Side-chain replacements in a nanobody against ribosomal protein bS6

The target is small ribosomal subunit protein bS6 from Deferribacterales: MRVYETLFIVKPDLSQEDANKVFEQFKELIVKHNGKILHEEVWGKKTLAYKIQKFSEGYYFLINFEAEADFPKELERRFRLNESVIRFIVIKIDGKKFKLRNQPKKEETTPEEPKETVEEAKNEE

The binder is a nanobody, which starts as: EVQLVESGGGVVQPGGSLRLSCAASGFTLSDSMVYWYRQAAGIERELIASIVYGGIIMYVDSVKGRFTISRDNSENTMYLQMNSLRAEDTGLYYCAAREPGFYDRGSKYVPGYWGQGTLVTVSS

The site lies mostly on the target's beta strands, where nonpolar L7, W43 and I91 mix with polar E5, H39, E41 and R87. It extends to a target loop carrying A49 and a helix carrying F98, R101 and N102. Numbering runs sequentially along each chain and follows no antibody scheme.

All structures and outcomes here are computed, not measured. Each variant makes one replacement in the working design, the best binder so far, and is compared with it.

M33P replaces a CDR1 methionine that rests against target W43. Predicted affinity goes down. The variant cannot be placed reliably on the target, so its contacts are unknown. Proline may both fall short of the tryptophan and strain the loop.

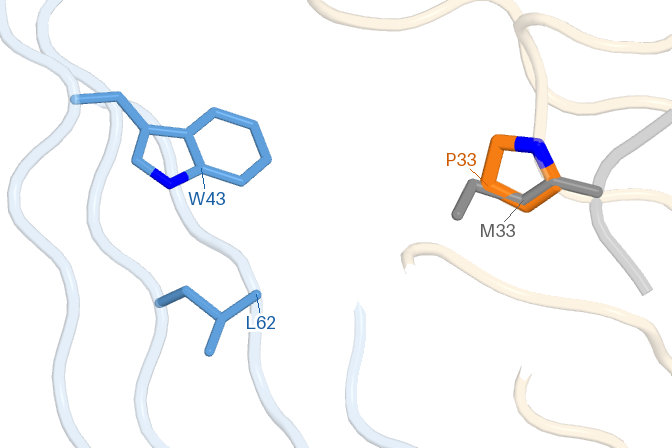
M33P beside target W43 and L62, with the old side chain gray, the new one orange and target residues blue. Throughout, dashed lines are the polar contacts of just the one model drawn; a bond that most other predictions lack is treated as absent in the text.

E99V changes a CDR3 glutamate that forms salt bridges with target K97 and R101. It destabilizes the modelled complex. No dependable pose emerges, but valine cannot pair with those positive charges, which probably accounts for the loss.

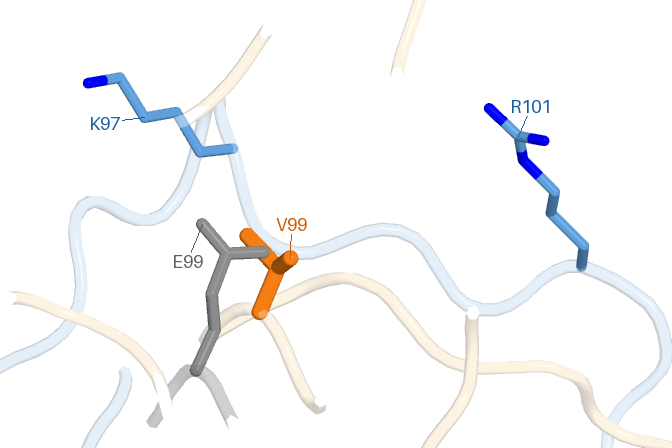
E99V with target K97 and R101.

Y53I replaces a CDR2 tyrosine that hydrogen-bonds to target E5 and lies against E5, L7 and I91. The result is a predicted affinity loss. The new geometry is uncertain, though isoleucine lacks both the hydroxyl and the broad ring that seem to suit this partly polar patch.

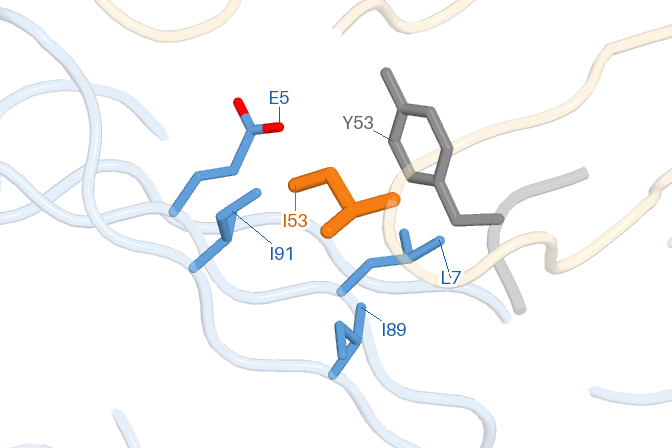
Y53I with target E5, L7, I89 and I91.

F102Q changes a CDR3 phenylalanine that leans on target R101. It increases the binder's predicted affinity and enters the working design. Glutamine keeps that contact, while the binder shifts to bring its I56 against target Y60 and its P100 against target I93. A polar amide may be a better neighbor for arginine here, although the repositioning could matter as much.

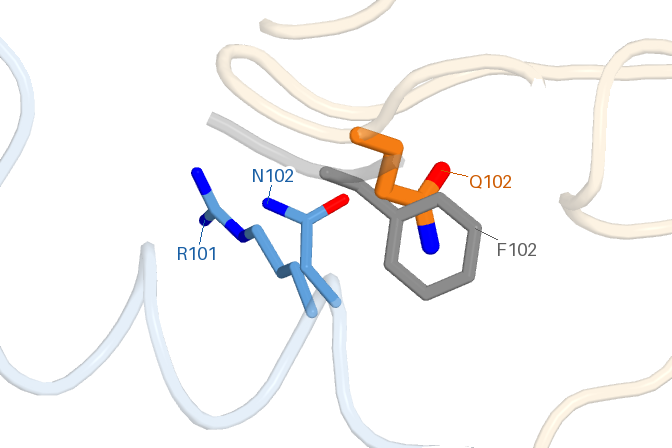
F102Q near target R101 and N102, with the old binder laid onto the new pose.

I57L alters a CDR2 isoleucine that touches target A49 and shares a backbone hydrogen bond with it. Predicted affinity falls. The hydrogen bond survives but the packing does not, suggesting that isoleucine's branch close to the backbone fits the small alanine better.

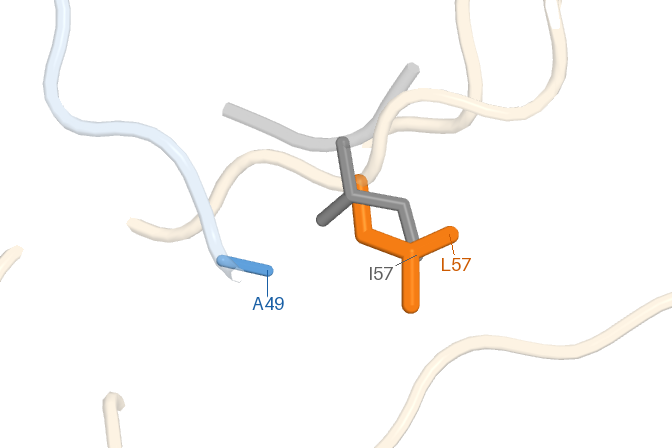
I57L beside target A49.

Y103P replaces a CDR3 tyrosine that contacts target H39, F98 and N102 and bonds to N102 through its backbone. The complex is predicted to be less stable. In a shifted pose, proline meets target H39, F98 and L100, and a backbone bond to target R101 appears in place of the one to N102. These and other new contacts apparently cannot make up for the tyrosine's fit.

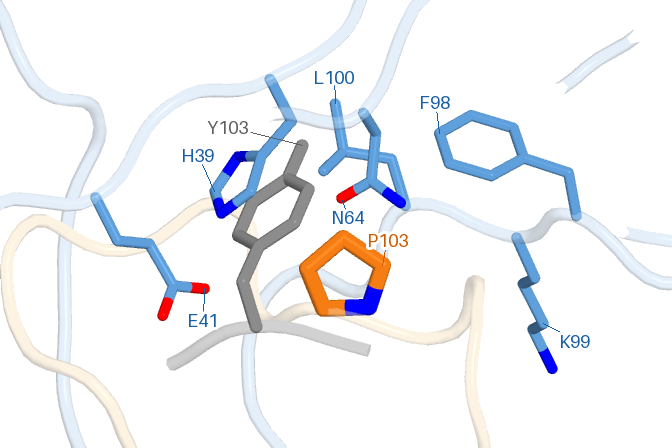
Y103P near target H39, F98 and L100, with the old binder laid onto the new pose.

I56V shortens a CDR2 side chain that sits against target Y60 and R87. This gives a loss in predicted affinity. Valine only grazes those residues, and the backbone bond from binder G54 to target R87 disappears. The extra carbon of isoleucine probably helps seat this loop.

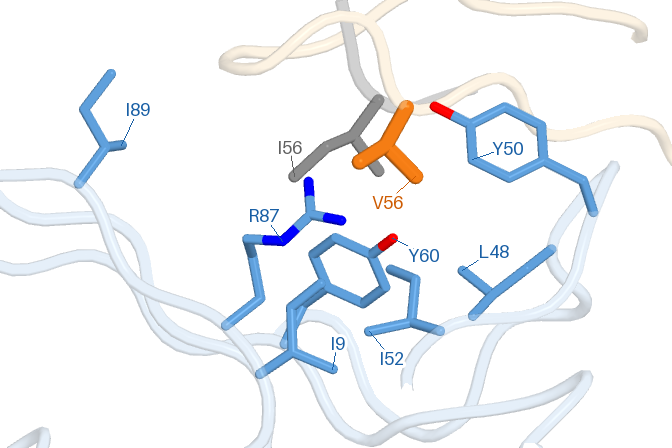
I56V among target L48, Y50, Y60 and R87.

G101W adds a side chain to a CDR3 glycine whose backbone hydrogen-bonds to target E5 and N102. The change sharply decreases predicted affinity. No trustworthy pose results. A plausible reading is that the backbone approaches the target too closely to leave room for a large side chain.

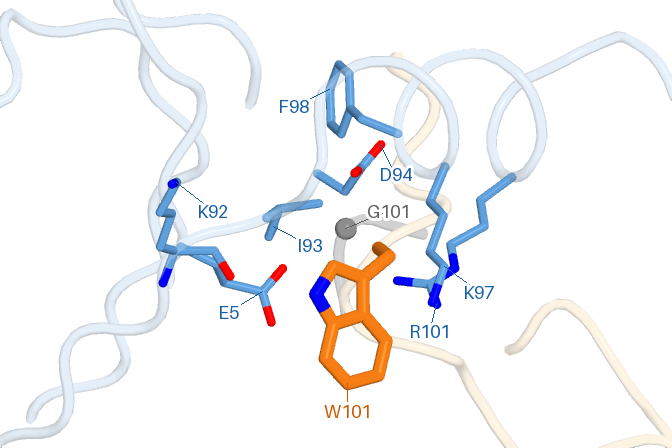
G101W laid onto the earlier design's pose, near target E5, I93, F98 and R101.

V110L changes a CDR3 valine with no consistent target contact. Predicted affinity goes up, and the replacement is carried forward. Leucine makes no lasting contact either, but the pose adjusts so that binder Y109 lies against target V42 and W43, while binder I56 leaves target Y60. The benefit is presumably indirect, through loop shape. The W43 contact alone cannot explain it, since it also appears with I57L, Y103P and I56V.

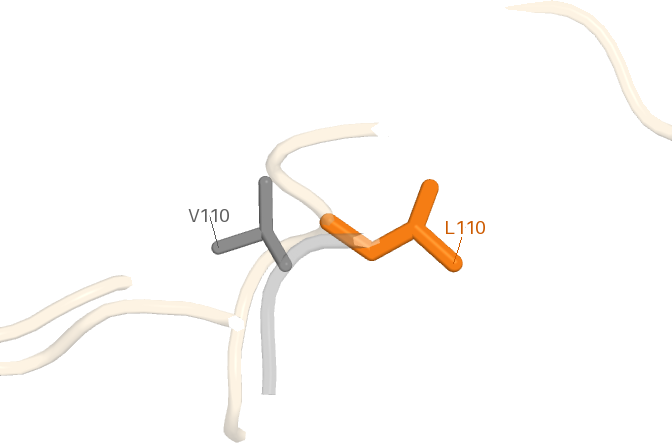
V110L, with no target residue close enough to be drawn.

P100H replaces a CDR3 proline that touches target I93 and makes a backbone bond to target R101. It strongly destabilizes the modelled complex. Histidine reaches target E5 and I91 instead, and binder E99 loses its salt bridge to target R101. Proline likely holds the loop in a shape that serves its neighbors, so a new hydrogen bond to E5 is a poor trade.

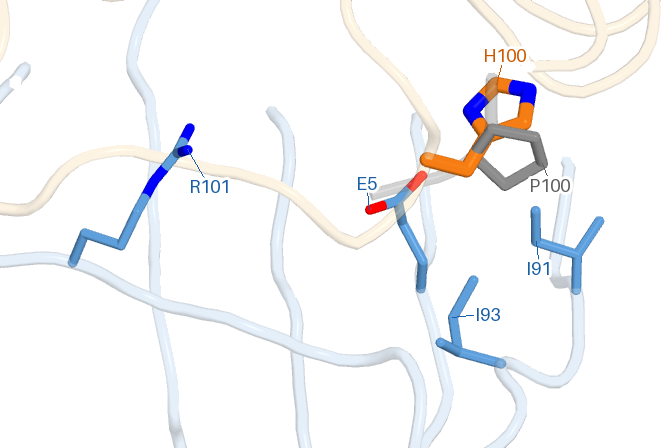
P100H with target E5, I91, I93 and R101.

Y109I changes the CDR3 tyrosine that now covers target E41, V42 and W43 and hydrogen-bonds to the V42 backbone. The predicted affinity loss is large. Isoleucine retains only the E41 contact, and binder G54 loses its bond to target R87. Spanning this strand seems to take the tyrosine's long ring and polar tip.

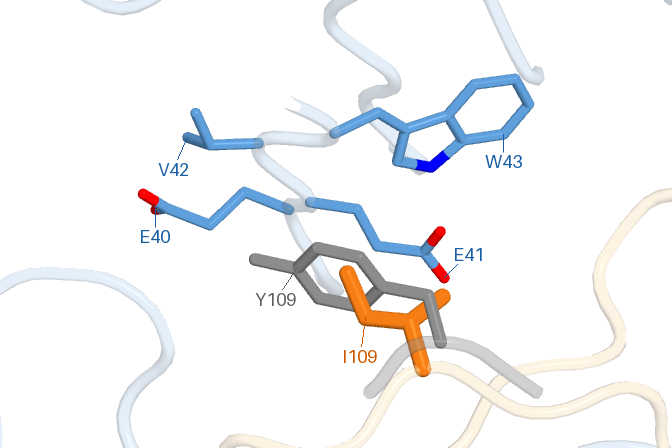
Y109I along target E40, E41, V42 and W43.

D104P replaces a CDR3 aspartate that only brushes target H39. It raises predicted affinity and joins the working design. Proline settles against target H39 and E41, and binder Y103 gains contact with target N64. Removing a negative charge near E41 may help, as may stiffening the loop, but this variant cannot separate the two effects.

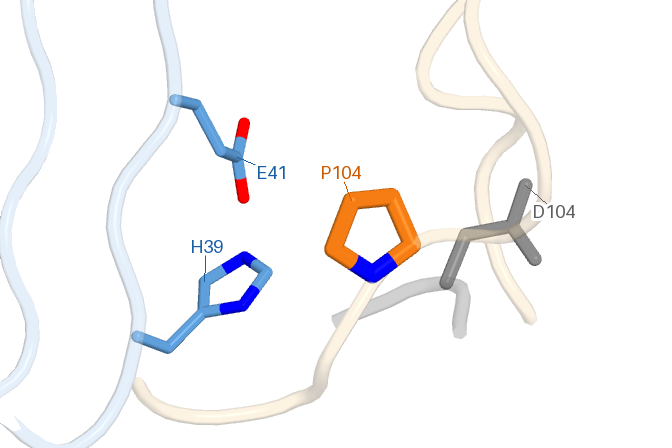
D104P beside target H39 and E41.

G101M returns to the binder glycine whose backbone bonds to target E5 and N102. Predicted affinity drops steeply. Methionine finds target V3 and I93, but both bonds vanish, as do the backbone bonds from binder P100 and Y103 to the target helix. As with tryptophan, added bulk probably pushes the loop out of place.

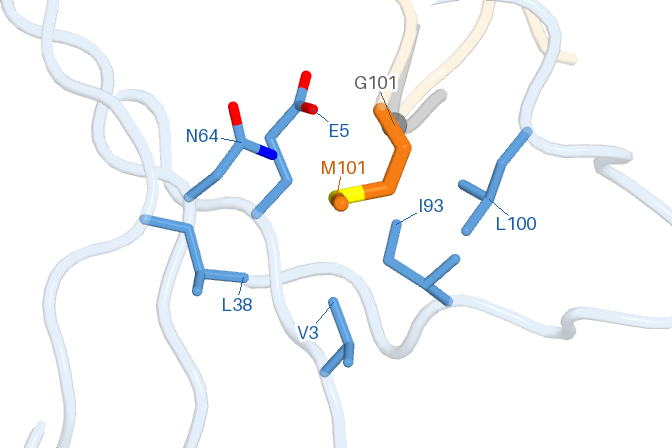
G101M near target V3, E5 and I93, with the old binder laid onto the new pose.

V52L enlarges a CDR2 valine that contacts target L7 and W43. It leaves the predicted stability of the complex about the same, and the working design keeps valine. Leucine holds both contacts and adds target Y60. There appears to be room for it, but an additional contact need not bring a benefit.

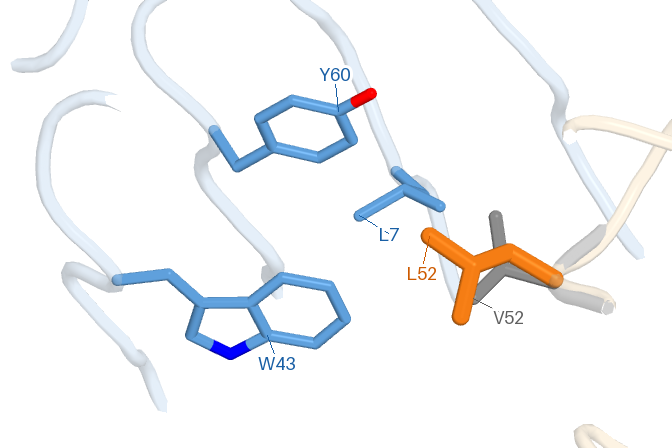
V52L with target L7, W43 and Y60, with the old binder laid onto the new pose.

Y103S replaces the binder tyrosine that now lies against target H39, N64, F98 and N102. The outcome is a predicted affinity loss. Serine keeps the backbone bond to target N102 and adds a side-chain bond to it, but gives up the packing. Together with Y103P, this suggests that the large ring is what counts here.

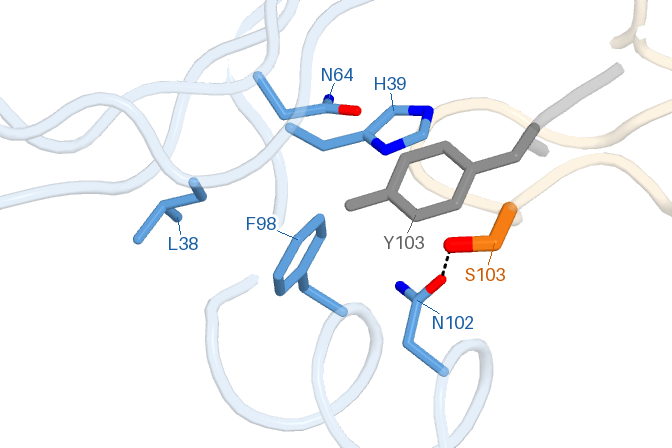
Y103S among target H39, N64, F98 and N102.

The best design overall carries F102Q+D104P+V110L. It is predicted to bind far better than the start, and its interface is modelled with confidence.

Its sequence is: EVQLVESGGGVVQPGGSLRLSCAASGFTLSDSMVYWYRQAAGIERELIASIVYGGIIMYVDSVKGRFTISRDNSENTMYLQMNSLRAEDTGLYYCAAREPGQYPRGSKYLPGYWGQGTLVTVSS

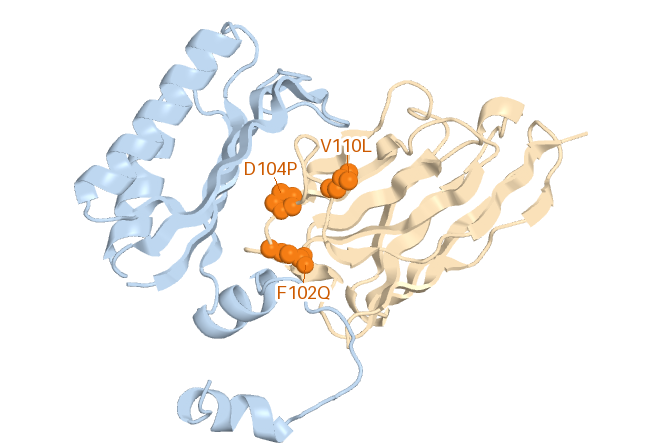
The whole final complex, with the target pale blue, the binder pale orange and the side chains of F102Q+D104P+V110L as orange spheres.

Against this target, the predictions favor a binder with tyrosines at 53, 103 and 109, each spreading its ring over several target residues. In CDR2 they prefer isoleucine at 56 and 57, even over close relatives, while 52 accepts valine or leucine. In CDR1, methionine at 33 is preferred to proline beside target W43.

In CDR3, they favor glutamate at 99 to pair with target R101, followed by proline and glycine, whose backbones bond to the target. Glutamine at 102, proline at 104 and leucine at 110 each improve the prediction, the leucine apparently without binding the target itself. The changes to avoid are bulk at binder 100 or 101, loss of the charge at 99, and smaller, nonaromatic side chains in place of the three tyrosines.